User: A histidine on a strand of my target, a NUDIX hydrolase from Actinomycetes, sits among the aromatic side chains of an 82-residue minibinder.

The target sequence is MEGQQWSHGTVGAQIIILTPAGEVLLQLRDNNPLIAFPGTWCIPGGHLEPGEEPRDCVIRELQEEMQLLVAPSDVKHLFSRQRTYGFEHTFWIRRDVDVGQIRLTEGQAVELHSRPSLWGLTLGYEDHEVLREFFRDLDTGGLP

The starting binder is MEISDEVVDEIVNGKGKDLDDVVEEFLEAVGIESPEKREKVKNRFIFFSKYHSSGSRPRGVERQRERLADFARRLAEELEEE

How do they meet?

Reply: Every structure and outcome here is computed, and none has been tested experimentally. That histidine, target H47, lies against binder helix 3 and the loop after it. Binder F47 and Y51 rest on it, while K50 forms salt bridges with target E88 and D127. Binder helices 2 and 4 cover the target loop around L34 and I35. Mutations always refer to the binder, and I mark target residues as such.

User: What happens with S49→A and K50→E in helix 3, plus Q64→Y in helix 4?

Reply: Predicted affinity falls sharply, and no reliable complex emerges. Alanine lacks the hydroxyl that lets S49 hydrogen-bond to target A36 and Y125. Glutamate at 50 would face the acidic target E88 and D127, so repulsion is plausible, though the mutations are not separated.

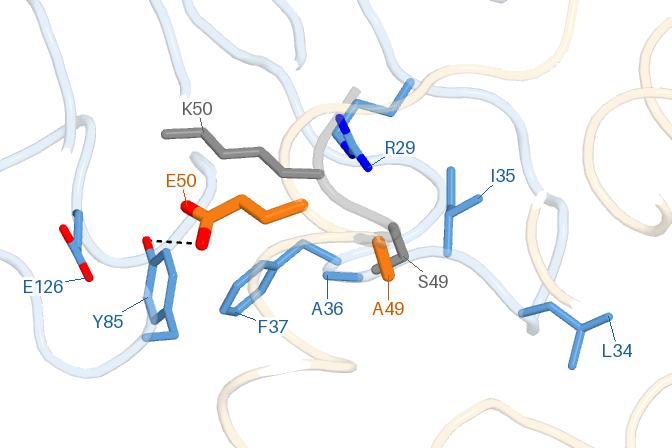
K50→E and S49→A near target R29, A36 and Y85, with old side chains gray, new ones orange and target residues blue. Dashes in these pictures mark polar contacts in a single prediction; the discussion ignores those that don't recur across predictions.

User: And F47→L, K50→E, H52→W and E78→A?

Reply: This variant is far inferior to the start by the score, with no dependable placement. The charge reversal recurs, and leucine replaces a ring that spreads across target G9 to G12, H47, Y85 and G86. Either change could be costly.

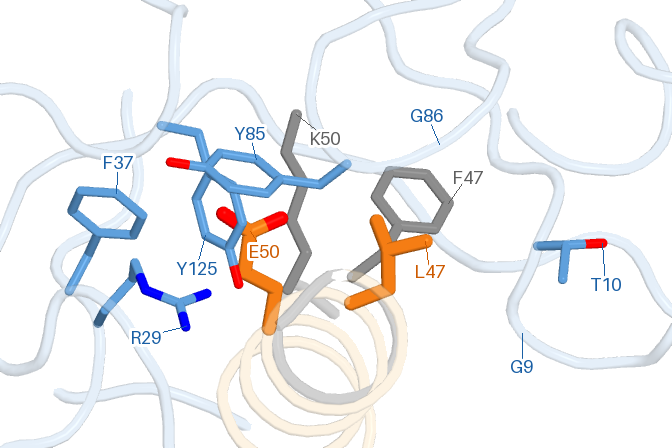
F47→L and K50→E overlaid on the earlier pose, near target T10, R29 and Y85.

User: What about S49→T, S53→Q in the following loop, and F71→H in helix 4?

Reply: The variant outperforms the start in silico and becomes the current lead. T49 keeps a hydroxyl and the serine's hydrogen bonds. Where S53 simply bonds to target D30, the longer Q53 bonds to that residue's backbone and lies against target R29, I35 and E106. Binder R57 also gains a bond to the target T105 backbone, while H71 makes no lasting contact. Glutamine's reach may explain the gain, but it is not tested alone.

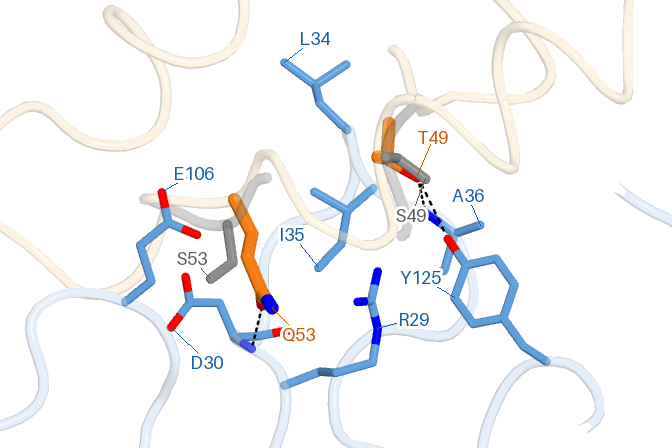
S49→T and S53→Q with target R29, D30, I35 and E106.

User: Building on that, what do L19→M, G55→Y, Q64→F and E78→L do?

Reply: They are expected to hurt badly, leaving the binder's position uncertain. In the current lead, L19 and Q64 nestle against target L34 and I35, and the G55 backbone bonds to target D30. Rings at 55 and 64 may crowd this target loop.

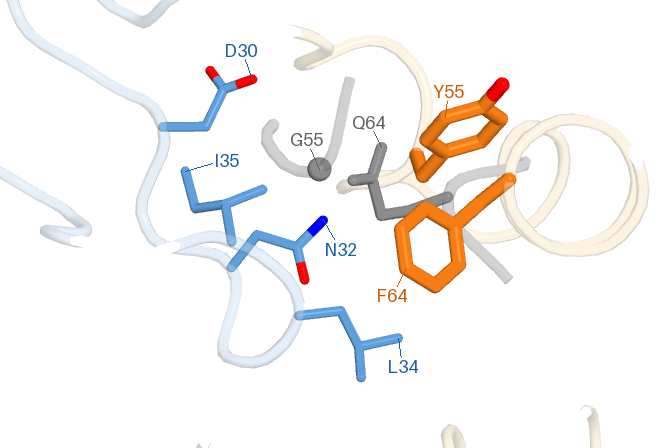
G55→Y and Q64→F overlaid on the earlier pose, beside target D30, L34 and I35.

User: How about R44→T, F47→Y and Y51→H in helix 3, with E78→L?

Reply: The set underperforms heavily in silico and yields no convincing complex. Y51 normally covers target G45 to H47 and hydrogen-bonds to target E88, while R44 bonds to the target W6 backbone. The shorter replacements may not span those distances.

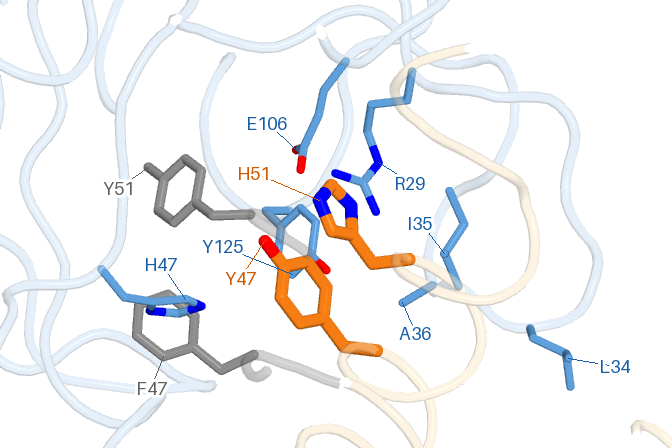
F47→Y and Y51→H overlaid on the earlier pose, with target R29, H47 and Y125.

User: Suppose F47→Y comes with D18→V, F48→W and S56→D instead.

Reply: Predicted affinity is about level, so the current lead stays. Y47 retains most of the ring's packing, and its hydroxyl adds bonds to target E88 and the target backbone at G12 and F87. However, position 48 loses its bond to target H47, and position 56 its bond to target D30. Gains and losses may cancel.

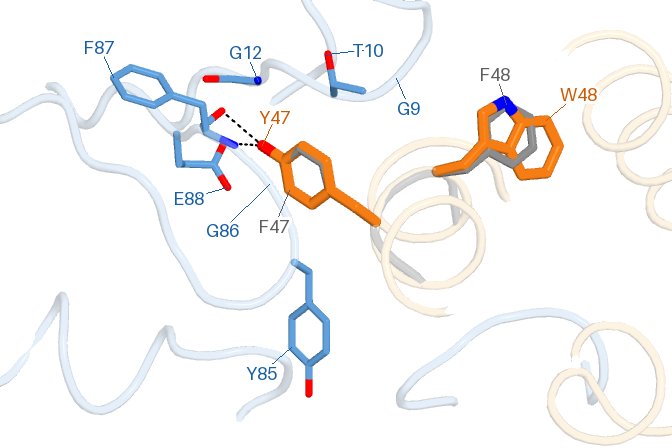
F47→Y and F48→W with target G12, F87 and E88.

User: What comes of D18→E, F48→M, S56→T and E78→K?

Reply: They are predicted to destabilize the complex severely, with no trustworthy arrangement. The original residues touch target P33, H47, D30 and W6, respectively. Several substitutions are mild, and those contacts do not explain so large a drop.

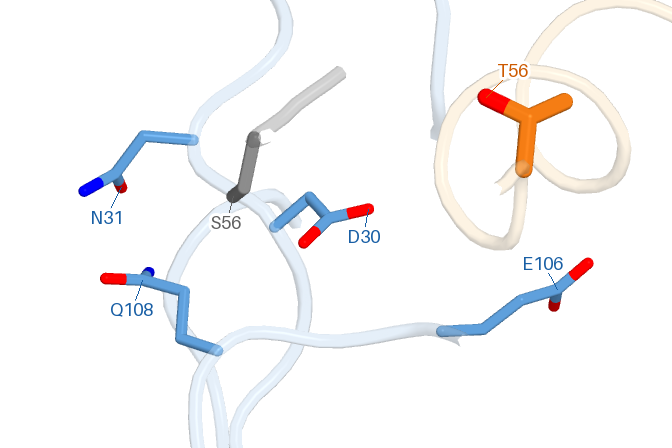
S56→T overlaid on the earlier pose, near target D30 and N31.

User: And F47→L and F48→L, with E77→G in helix 4?

Reply: By the score this is far inferior, and the binder finds no clear position. Leucine probably cannot cover the flat, glycine-rich target surface under F47. E77 has no stable target contact, but glycine there could weaken the helix.

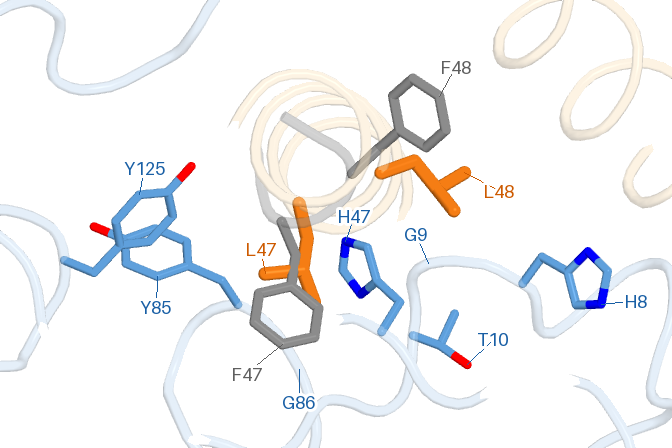
F47→L and F48→L overlaid on the earlier pose, by target T10, H47 and Y85.

User: What if F47→L accompanies N43→H, E77→D and E81→P?

Reply: Predicted affinity plunges, again without a credible complex. Besides removing the ring at 47, this variant replaces N43, which bonds to the target T84 backbone and leans on target Y85. Proline might also fray the end of helix 4.

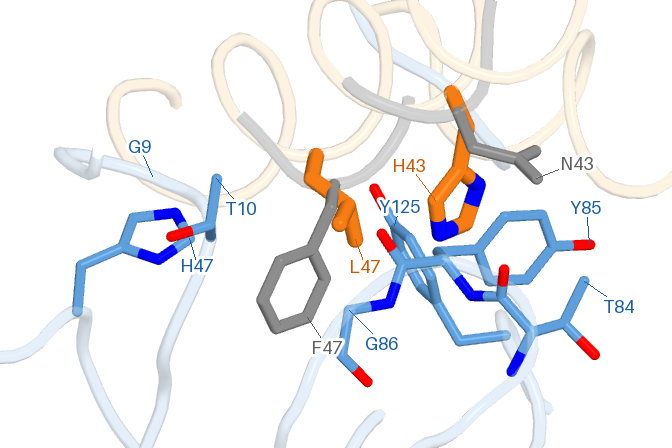
F47→L and N43→H overlaid on the earlier pose, near target H47, T84 and Y85.

User: How do V23→I in helix 2, I46→V in helix 3 and E81→A fare?

Reply: They make little difference in silico and are not kept. V46 still touches target A36 and Y125 and keeps its backbone bond to the latter, though contact with target Y85 lapses. A smaller branched side chain seems adequate. Positions 23 and 81 have no persistent target contacts.

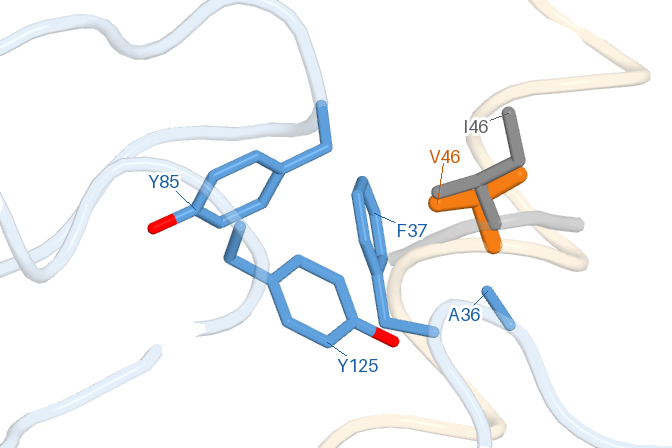
I46→V with target A36, Y85 and Y125.

User: What about D18→I, H52→W and G55→R in the loops, plus Q64→R?

Reply: This combination is expected to hurt greatly, and its placement is unresolved. In the current lead, H52 rests on target H47, G55 bonds to target D30, and Q64 meets target L34 and I35. Larger residues may not fit, and losing glycine could restrict the loop's turn.

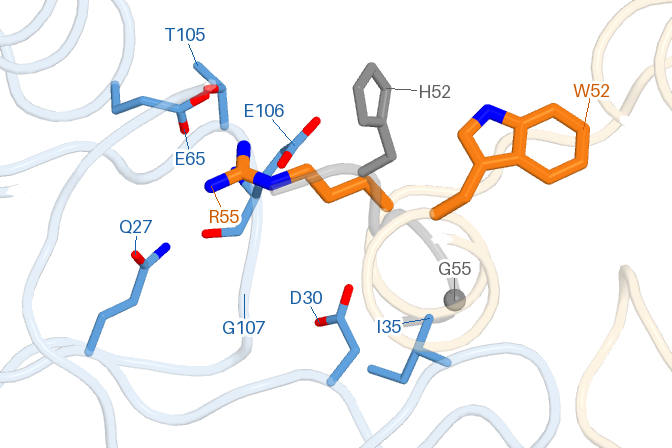
G55→R and H52→W overlaid on the earlier pose, with target D30, I35 and E106.

User: And F48→L, Q53→H and R65→I?

Reply: The variant underperforms the current lead in silico. H53 stays against target R29 and I35 but loses glutamine's contacts with target D30 and E106. L48 gives up the backbone bond to target H47, whereas I65 still meets target L34. The lost hydrogen bonds are a reasonable suspect.

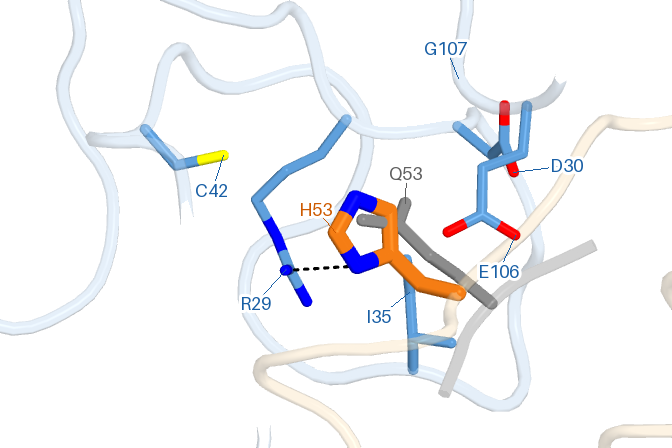
Q53→H among target R29, D30, I35 and E106.

User: What do K42→R and I46→V do alongside V61→Q and R67→K in helix 4?

Reply: Predicted affinity rises, making this the current lead. The mutated residues' own contacts hardly explain it: R42 has no steady partner, V46 keeps isoleucine's contacts, Q61 only grazes the target, and K67 preserves the salt bridge to target E106. The binder loop does shift, with the S54 and G55 backbones now bonding to target N32, while G55 releases target D30 and R57 leaves target T105. That rearrangement may contribute.

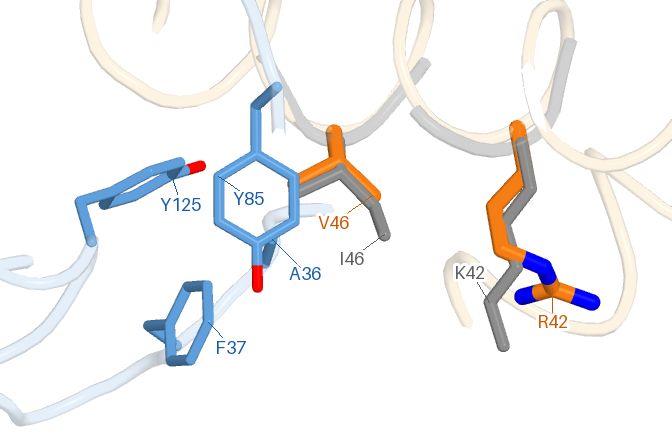
I46→V and K42→R with target A36, Y85 and Y125.

User: From there, what about D18→T, S56→G, D70→A and H71→F?

Reply: These are predicted to destabilize the complex. T18 only brushes target P33, where aspartate sits snugly, and G56 loses serine's contact with target N31. G55 switches from target N32 back to D30, perhaps because the loop is more flexible. Positions 70 and 71 have no steady partners either way.

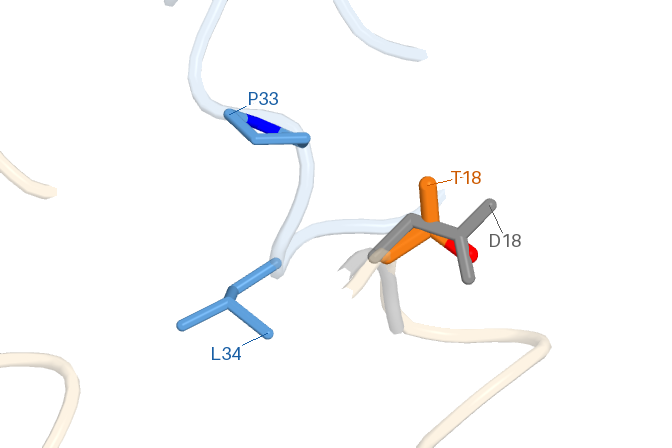
D18→T beside target P33 and L34.

User: How does a variant with F48→Y, H52→R, Q53→M and Q61→E compare?

Reply: It is markedly inferior by the score. R52 still lies on target H47, but methionine cannot supply glutamine's hydrogen bond to the target D30 backbone and holds only target I35. The loop's backbone bonds to target N32 vanish, as does the salt bridge from K50 to target D127, suggesting that the disturbance spreads.

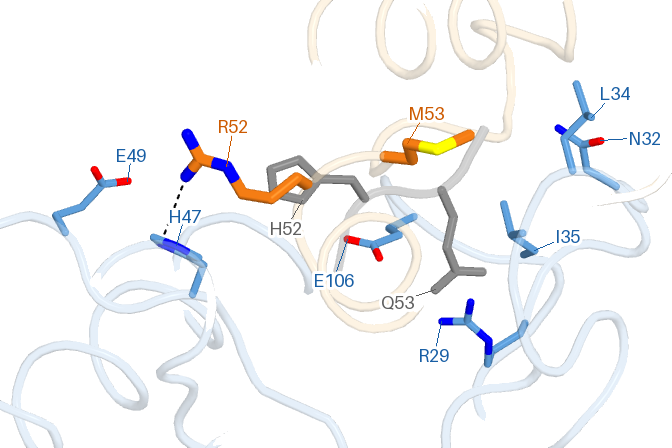
Q53→M and H52→R with target R29, I35 and H47.

User: And V22→E, F47→L, Q53→N and L68→F?

Reply: Predicted affinity falls steeply. L47 reaches target T10, H47 and Y85 but loses target G9, V11, G12, G86 and E88, supporting the idea that this surface needs a ring. The shorter N53 misses target R29 and D30, and F68 loses leucine's hold on target L34, so the blame may be shared.

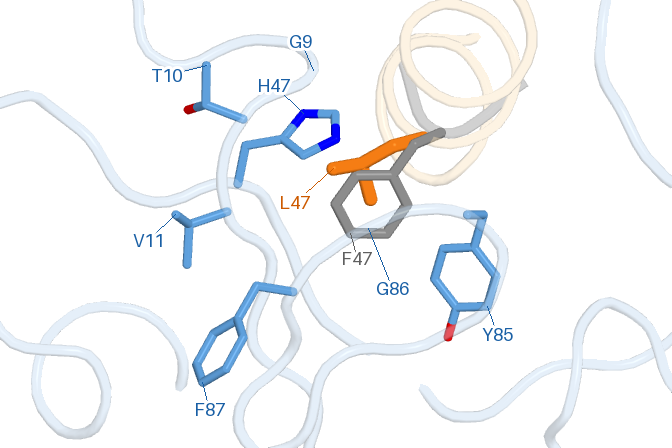
F47→L with target T10, V11, H47 and Y85.

User: What follows from F48→W, T49→N, Q61→E and E78→F?

Reply: The variant underperforms by a wide margin in silico. N49 gains hydrogen bonds to target R29 and L34 but drops threonine's bond to target Y125. F78 trades a bond to target S7 for contact with target W6. Meanwhile L19 slips off target I35 and V46 off target A36, so the extra bonds may come at the expense of packing.

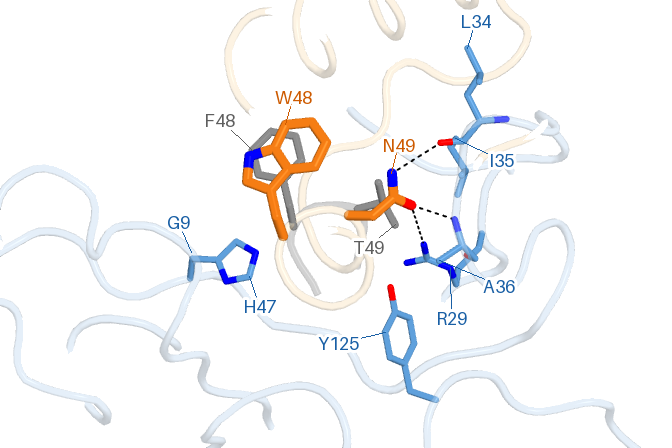
T49→N and F48→W with target R29, L34, H47 and Y125.

User: What about the loop mutations D18→N, H52→S and S56→A?

Reply: They are expected to be roughly neutral, and the current lead stands. N18 keeps contact with target P33 and A56 with target N31. S52 merely skims target H47, while K50 gains a bond to target Q14. The ring at 52 appears dispensable in this setting.

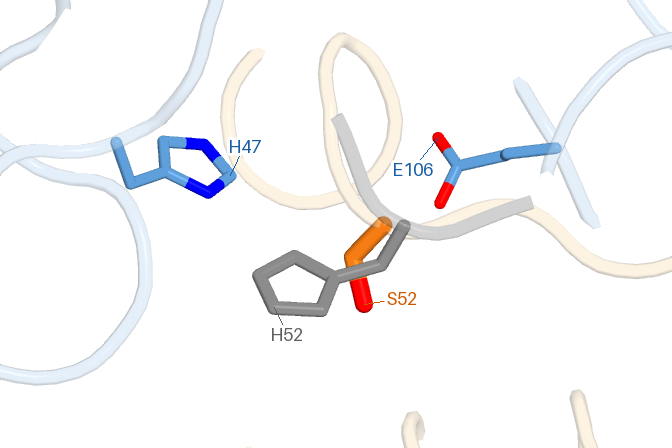
H52→S near target H47 and E106.

User: Which design is best overall, and what does this target want?

Reply: The best carries S49→T, S53→Q and F71→H together with K42→R, I46→V, V61→Q and R67→K. It outperforms the start in silico, with a confidently modelled interface.

Its sequence is MEISDEVVDEIVNGKGKDLDDVVEEFLEAVGIESPEKREKVRNRFVFFTKYHQSGSRPRGQERQREKLADHARRLAEELEEE

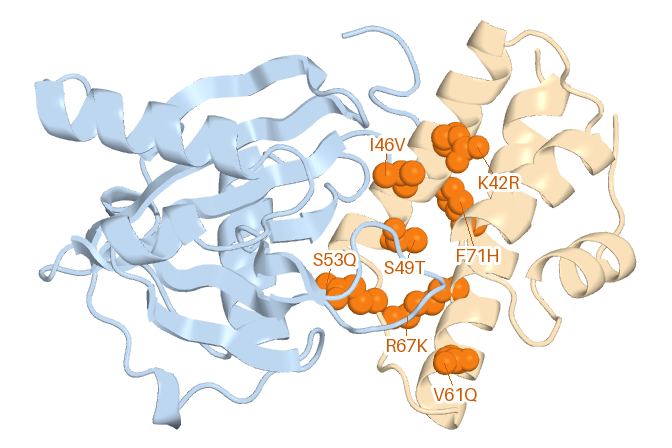
The whole final complex, with the target pale blue, the binder pale orange and side chains that differ from the start as orange spheres.

Because the mutations come in groups, preferences at single positions are inferences. The predictions favor an interface centered on helix 3, with phenylalanine or tyrosine at 47 spread over the target strands. They favor lysine at 50 facing target E88 and D127, and tyrosine at 51 spanning target H47 and E88. A small hydroxyl side chain at 49 links target A36 and Y125, with valine or isoleucine beside it at 46.

Around that core, they favor glutamine at 53 reaching the target D30 backbone, glycine at 55, and leucines at 19 and 68 against target L34. Positions 18 and 56 allow some variety. The changes to avoid, judging by their recurrence in poorly predicted variants, are leucine at 47, glutamate at 50 or 61, tryptophan at 52, replacement of Q53, and bulky residues at 55 or 64.